Interviewer: The target is a bacterial glyoxalase/bleomycin resistance protein/dioxygenase: MDYKFSHIGIPTTENKNWDGFYEPGKIHYTEFNKDEYSIEWVKFDADSPMPELMRTVPHVAYFVDNMEDALQGKDILVDTFSPAEGVRVAFIKHNGTPVEFMEVKE

The starting nanobody, numbered sequentially along its chain, is: EVQLVESGGGLVQPGGSLTLSCAASGFTINTYAMAWYRQAPGKKRELVAYITSRGVTAYMKSVKGRFTISRDNAKNSVYLQMNSLRAEDTAVYYCAAVGSYYGLAYWGQGTLVTVSS

Computed backbone of the complex, before any changes:
Amino acid sequence: MDYKFSHIGIPTTENKNWDGFYEPGKIHYTEFNKDEYSIEWVKFDADSPMPELMRTVPHVAYFVDNMEDALQGKDILVDTFSPAEGVRVAFIKHNGTPVEFMEVKE
Amino acid sequence: EVQLVESGGGLVQPGGSLTLSCAASGFTINTYAMAWYRQAPGKKRELVAYITSRGVTAYMKSVKGRFTISRDNAKNSVYLQMNSLRAEDTAVYYCAAVGSYYGLAYWGQGTLVTVSS
């Protein structure tokens, strides 16, 4: 399995100049493509349905070629969903750390 | 005025190759992820290839190993090298700039690729 680094997500309680809001997760975010260090800053509204780990611990994100293969045998934190057209993502728990997989879907 | 202009489409035989180009004007691509989408008649639009501002690439499964996305920030341009073309690759190909992680900011007009004997 090839993992290609995409970005780091860092949760914060501070207000920032947000680039967007992901309503299903109640997540305000900055765009990591604009960041020199590929950081996505994220702030969760109090009513966010996302797991505690994602709201408190930074995550690292990787592109994968096959989501099903990447998830096999893993401790799934958030199962596969599509935040954007043509993209699937999922989160696993790895030694207490959220890891995000991102896939261009067929 | 913001524009993305695709070129390089055409008629090609199965197994052939084409290079698509996308020239951006009115903005710089440096801080955008860039993508190629395609749409065949009567089908849903598909994300074909994606390249981050840092040059990390991802592809749909059916084109991986055959297609290569690249960017040249100095020329404000994005490319799609298409090798080993198949009839199923026939579509209008669109260049796009990703304005937010989950949204598209700008689209091109498209360039037609026809793969036929």
């Amino acid at each position: 399995m090839d993992y290609k680094f995409s970005h780091i997500g860092i949760p914060t309680t501070e207000n920032k100049n947000w680039d967007g809001f992901y309503e299903p997760g109640k997540i305000h975010y900055t765009e990591f493509n604009k960041d020199e260090y590929s950081i996505e800053w994220v702030k969760f509204d109090a009513d966010s349905p996302m797991p505690e780990l994602m709201r408190t611990v930074p995550h690292v994100a990787y592109f994968v070629d096959n989501m099903e293969d990447a998830l096999q045998g893993k401790d799934i934190l958030v199962d596969t969903f599509s935040p954007a057209e043509g993209v699937r993502v999922a989160f696993i728990k790895h030694n207490g750390t959220p890891v995000e997989f991102m896939e261009v879907k067929e | 005025e913001v524009q993305l202009v695709e070129s390089g489409g055409g008629l090609v035989q199965p197994g052939g190759s084409l290079t698509l180009s996308c020239a951006a004007s009115g903005f710089t691509i440096n801080t955008y992820a860039m993508a190629w989408y395609r749409q065949a008649p009567g089908k849903k639009r598909e994300l074909v290839a994606y390249i981050t501002s840092r040059g990390v690439t991802a592809y749909m499964k059916s084109v991986k190993g055959r297609f290569t996305i690249s960017r040249d920030n100095a020329k404000n341009s994005v490319y799609l090298q298409m090798n080993s073309l198949r009839a199923e690759d026939t579509a209008v190909y669109y260049c796009a700039a990703v304005g937010s992680y989950y949204g598209l900011a700008y689209w091109g007009q498209g360039t037609l690729v026809t793969v036929s004997s």

Designer: All structures and outcomes here are computed predictions, with no binding measurements behind them.

Interviewer: Binder Y101, in CDR3, rests against target H7, F32 and M102 and hydrogen-bonds to E31 and E100. What does Y101N do to the interaction?

Designer: Nothing notable in the prediction, so the starting sequence remains the working design. N101 makes a backbone hydrogen bond to target Y29, while binder Y102 loses its packing there. The tyrosine ring seems dispensable in this setting.

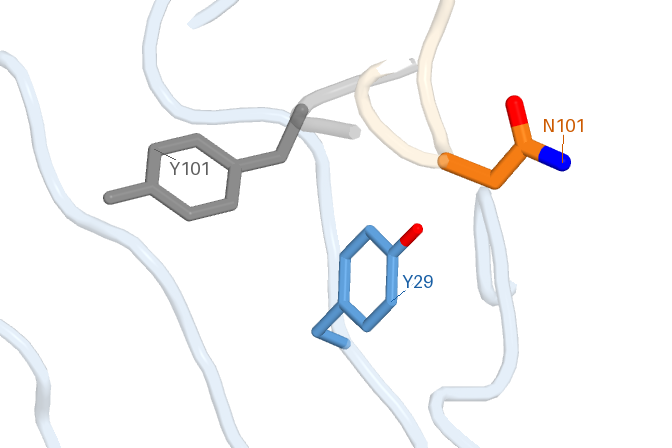
Y101N beside target Y29, with the old side chain gray, the new one orange and target residues blue. The close-ups each come from a single predicted structure, whose polar contacts are dashed; a bond that most other predictions lack is treated as absent in the text.

Interviewer: Binder R54, in CDR2, hydrogen-bonds to the backbone of target D35 and E36 and leans on E36. What's the verdict on R54N?

Designer: Unfavorable: predicted binding is far weaker, and no reliable pose emerges. This acidic loop may prefer a long, positively charged partner.

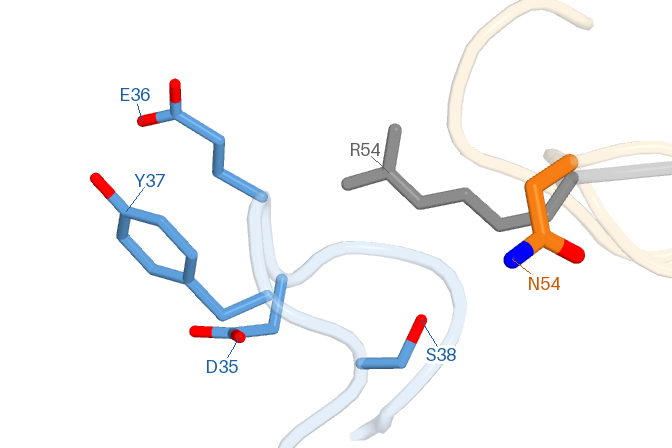
R54N with target D35, E36, Y37 and S38.

Interviewer: Binder Y50 lies against target F63, and binder Y102 against target Y29 and P83. Which way does Y50N+Y102K push binding?

Designer: Sharply downward in the model, which cannot place the binder with confidence. Lost aromatic packing is a plausible cause, but either replacement could be responsible.

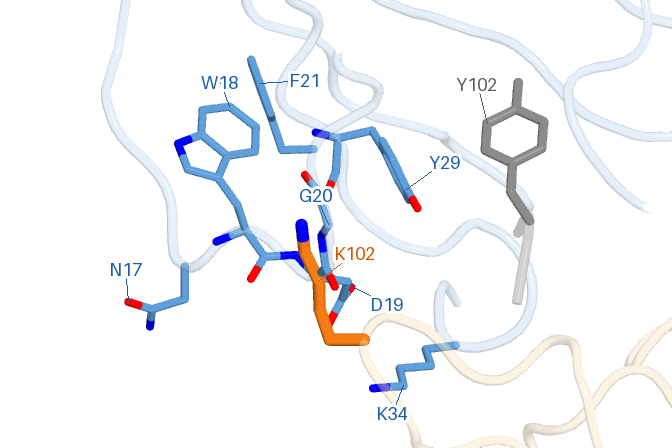
Y102K with target residues including W18, F21, Y29 and K34.

Interviewer: Binder T52 also touches target F63, while binder Y101 meets target H7, F32 and M102. With T52W+Y101N, is binding predicted to drop?

Designer: Yes, steeply, and the pose is uncertain. Since Y101N alone changes little, suspicion falls on the tryptophan, which may be too bulky beside F63.

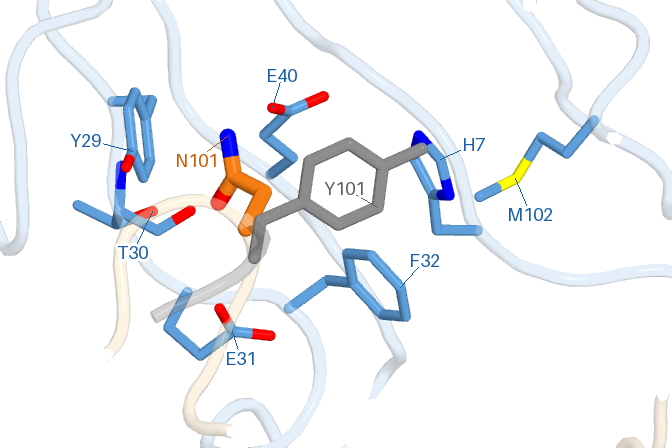
Y101N with target residues including H7, F32 and M102.

Interviewer: Y50H+Y102R again replaces the binder tyrosines that cover target F63, Y29 and P83. What happens to the interaction?

Designer: It is predicted to loosen greatly, leaving no dependable pose. A smaller polar ring and a charged chain may suit these surfaces poorly, though this step cannot separate their effects.

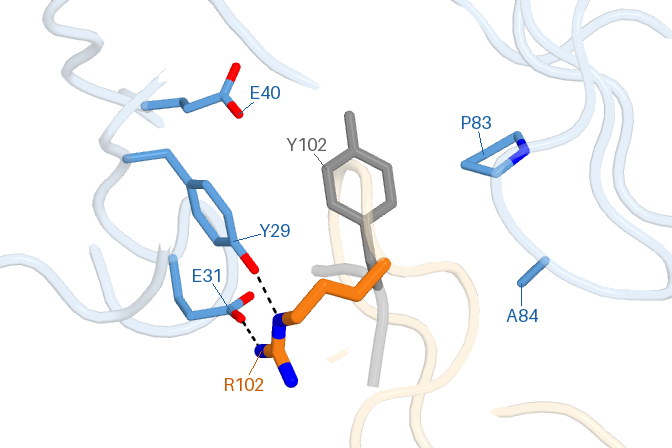
Y102R with target Y29, E31, E40, P83 and A84.

Interviewer: Binder A58, in CDR2, sits against target F63. What's the verdict on A58L?

Designer: Much weaker computed binding. There is no trustworthy pose to inspect, but leucine probably needs more room than alanine's methyl group occupies.

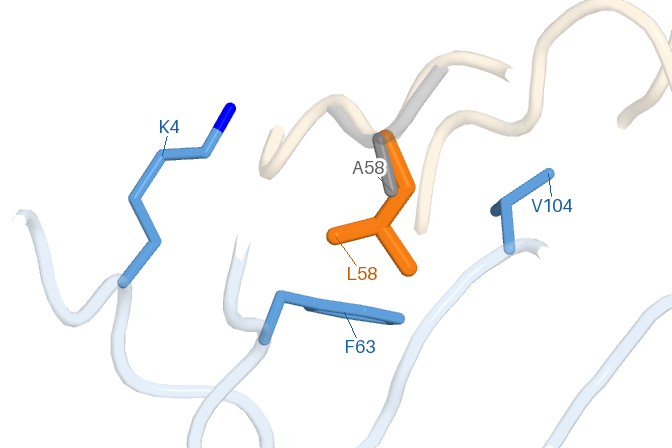
A58L with target K4, F63 and V104.

Interviewer: In CDR1, binder T31 touches target K34. In which direction does T31R move binding?

Designer: Downward, by the prediction. R31 keeps that contact and adds a hydrogen bond to the K34 backbone, so the contacts don't explain the loss. Repulsion between the positive charges is one possibility.

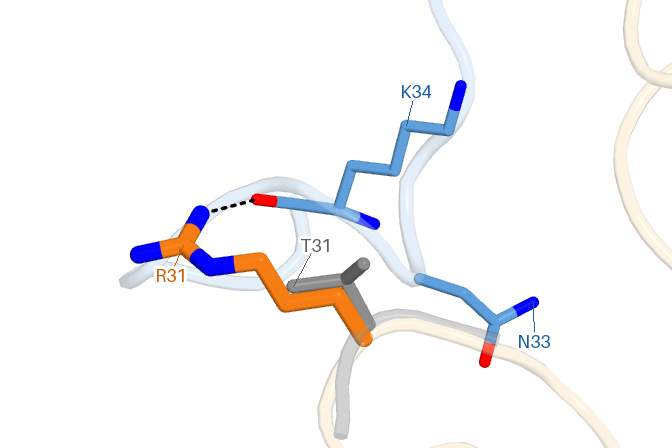
T31R with target N33 and K34.

Interviewer: Binder Y59, in CDR2, only grazes target V104. Assume Y59D is introduced. Is binding expected to fall?

Designer: Yes, a long way, with no convincing placement of the binder. Such a faint contact hardly accounts for that; the tyrosine may instead support the nanobody's own structure.

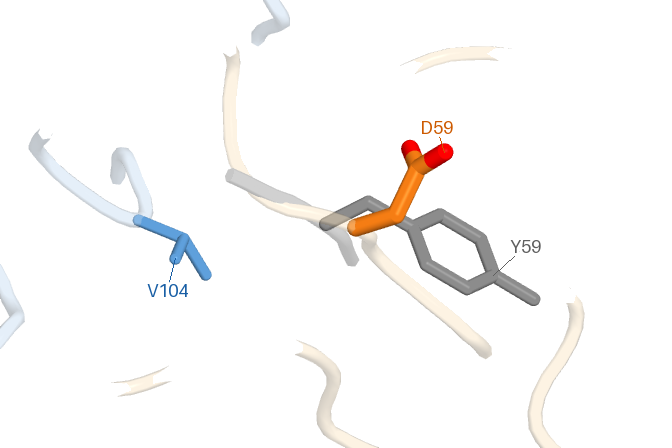
Y59D with target V104.

Interviewer: Binder S53 packs and hydrogen-bonds with target N33, and binder A58 meets target F63. What does S53D+A58V do?

Designer: It greatly loosens the modelled interaction and leaves the pose unresolved. Aspartate might be repelled by the nearby acidic loop, or valine might crowd F63. Neither is isolated here.

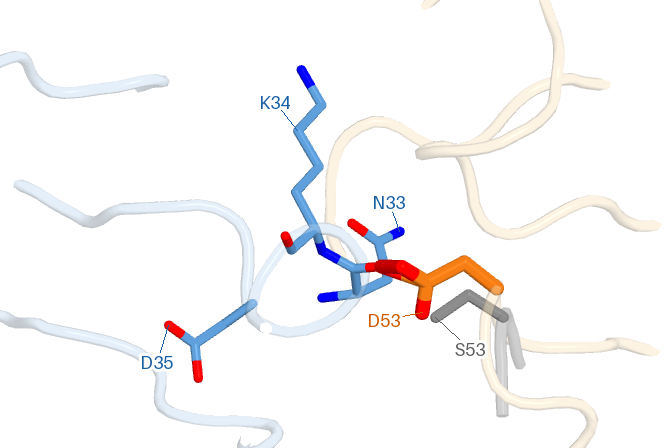
S53D with target N33, K34 and D35.

Interviewer: Binder S53 and R54 hold target N33 and the D35–E36 backbone, respectively. What's the verdict on S53A+R54K?

Designer: Favorable: predicted binding is stronger, and this becomes the working design. A53 keeps the packing and its backbone hydrogen bond to N33, while K54 still bonds to the loop backbone. The serine hydroxyl appears unnecessary, but the contacts don't explain the gain, and neither replacement can claim it alone.

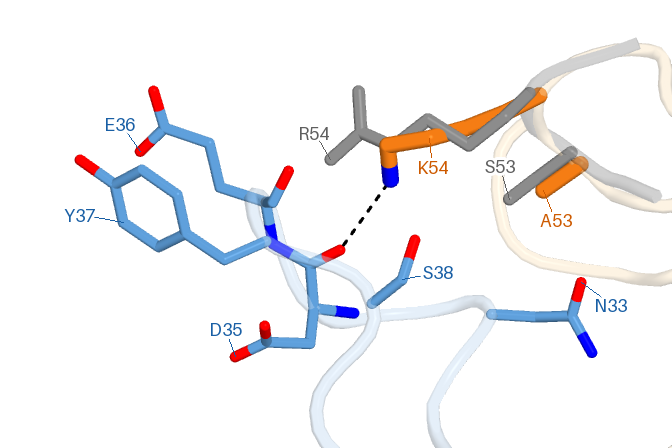
S53A+R54K with target N33, D35, E36, Y37 and S38.

Interviewer: Binder G103, in CDR3, has no consistent contact with the target. Where does G103L push binding?

Designer: Upward in the prediction, so it joins S53A+R54K in the working design. L103 only brushes target Y29, but binder Y101 gains packing against target I27. Leucine may act indirectly, restricting a loop that glycine leaves flexible.

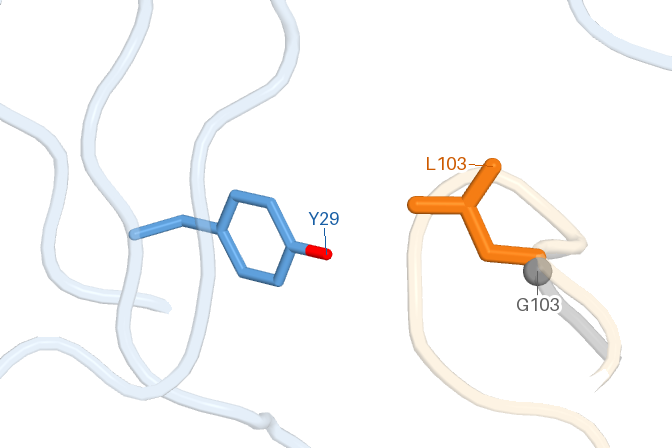
G103L with target Y29.

Interviewer: Binder K54 bonds to the backbone of target D35 and E36. Binder Y101 now nestles among target Y22, I27, Y29 and E40, hydrogen-bonding to E40. Would K54H+Y101K lower predicted binding?

Designer: Yes, so the pair is set aside. H54 touches target N33 and S38 and keeps the D35 bond, but loses E36. K101 forms a salt bridge with E40 and retains Y29, but gives up Y22 and I27. Either loss could contribute.

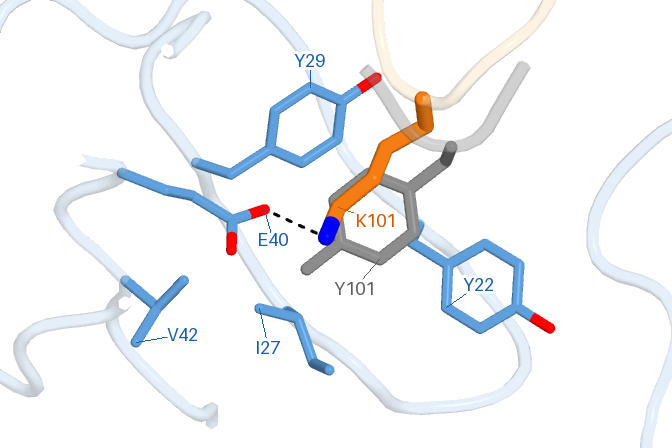
Y101K with target Y22, I27, Y29, E40 and V42.

Interviewer: Back at binder Y50, in CDR2 against target F63, what does Y50R do to the interaction?

Designer: It loosens it severely in the model, with no credible pose. Every variant lacking this tyrosine fares badly, suggesting that F63 favors a large aromatic neighbor over a polar or charged one.

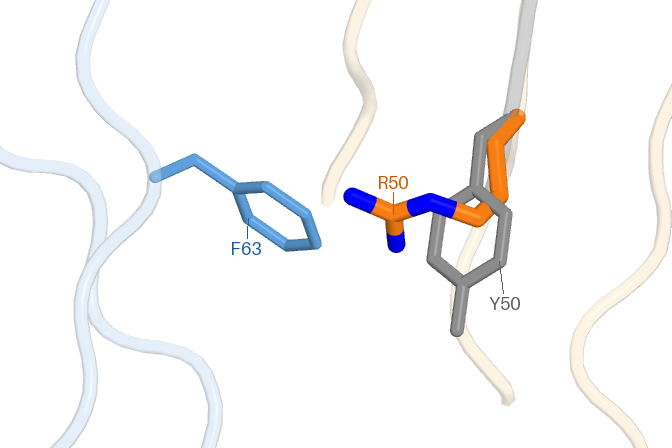
Y50R with target F63.

Interviewer: What's the verdict on Y101K alone, replacing the binder ring that contacts target Y22, I27, Y29 and E40?

Designer: Unfavorable, with weaker predicted binding. K101 makes salt bridges to target E40 and E100 and touches M102. However, binder S100 loses a hydrogen bond to target E31, and binder Y102 shifts from target V87 and M102 to Y22 and Y29. Charge pairing apparently fails to repay the rearrangement of CDR3.

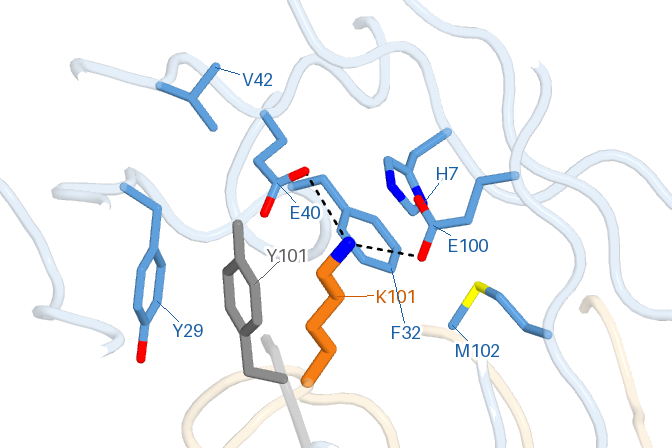
Y101K with target residues including E40, E100 and M102.

Interviewer: Binder V98, in CDR3, makes only glancing contact with target N33. Which way does V98R send binding?

Designer: Downward, as computed. R98 hydrogen-bonds to the backbone of target E85, but binder Y101 loses target Y22 and I27, and binder Y102 loses target V87. The new bond seems to cost more useful packing.

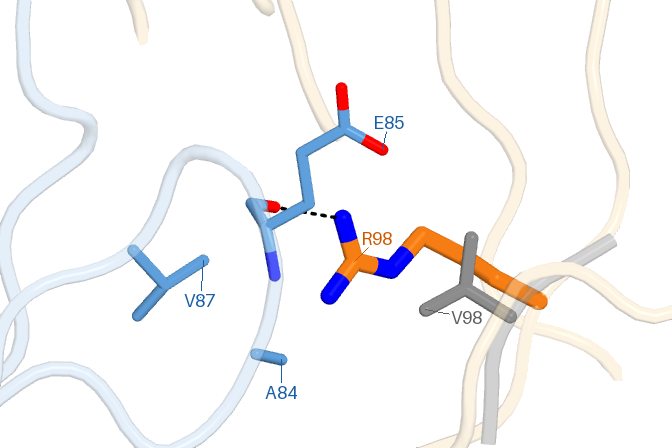
V98R with target A84, E85 and V87.

Interviewer: Suppose A58P replaces the binder alanine beside target F63. Is binding predicted to drop?

Designer: Yes, by a lot. P58 touches target F63 and V104, and binder Y59 and M60 gain contacts. Yet binder K64 loses its salt bridge to target D65, and binder L47 and Y101 lose target G86 and I27, respectively. Proline may distort the backbone and shift the interface.

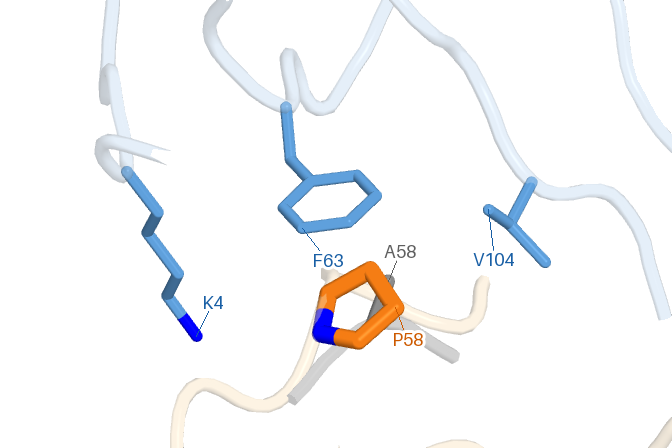
A58P with target K4, F63 and V104.

Interviewer: Which design comes out best overall?

Designer: The one carrying S53A+R54K+G103L, predicted to bind far better than the start and with a confidently modelled interface: EVQLVESGGGLVQPGGSLTLSCAASGFTINTYAMAWYRQAPGKKRELVAYITAKGVTAYMKSVKGRFTISRDNAKNSVYLQMNSLRAEDTAVYYCAAVGSYYLLAYWGQGTLVTVSS

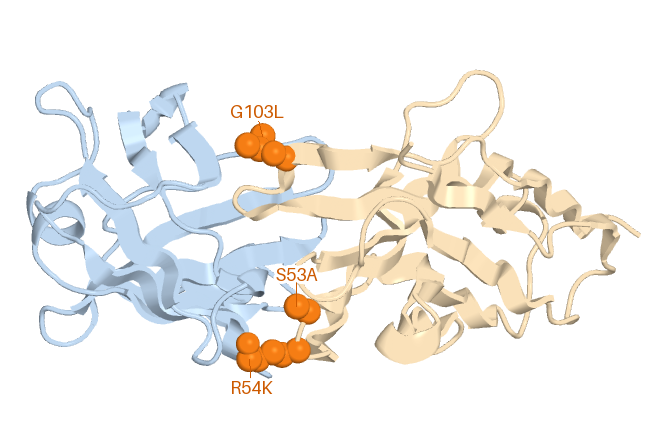
The whole complex, target pale blue and binder pale orange, with the S53A+R54K+G103L side chains as orange spheres.

Interviewer: What does this target want from a binder?

Designer: The predictions favor surrounding target F63 with binder Y50, T52, V56 and A58, keeping 50 aromatic and 58, and probably 52, small. Alanine suffices at binder 53 against target N33, while a long, positive side chain at 54 suits the target's D35–E36 loop.

In CDR3, they favor binder S100 bonding to target E31, binder Y101 against target Y22, I27, Y29 and E40, and binder Y102 against target P83, V87 and M102, with leucine rather than glycine at 103. Further support comes from binder L47 on target G86 and V104, binder T57 on target K4, binder 60–62 on target E106, and binder K64 paired with target D65.

They argue against arginine at binder 31, 50 or 98, asparagine at 54, leucine or proline at 58, aspartate at 59 and lysine at 101. An added hydrogen bond or salt bridge is a poor trade in these models when it displaces the aromatic packing nearby.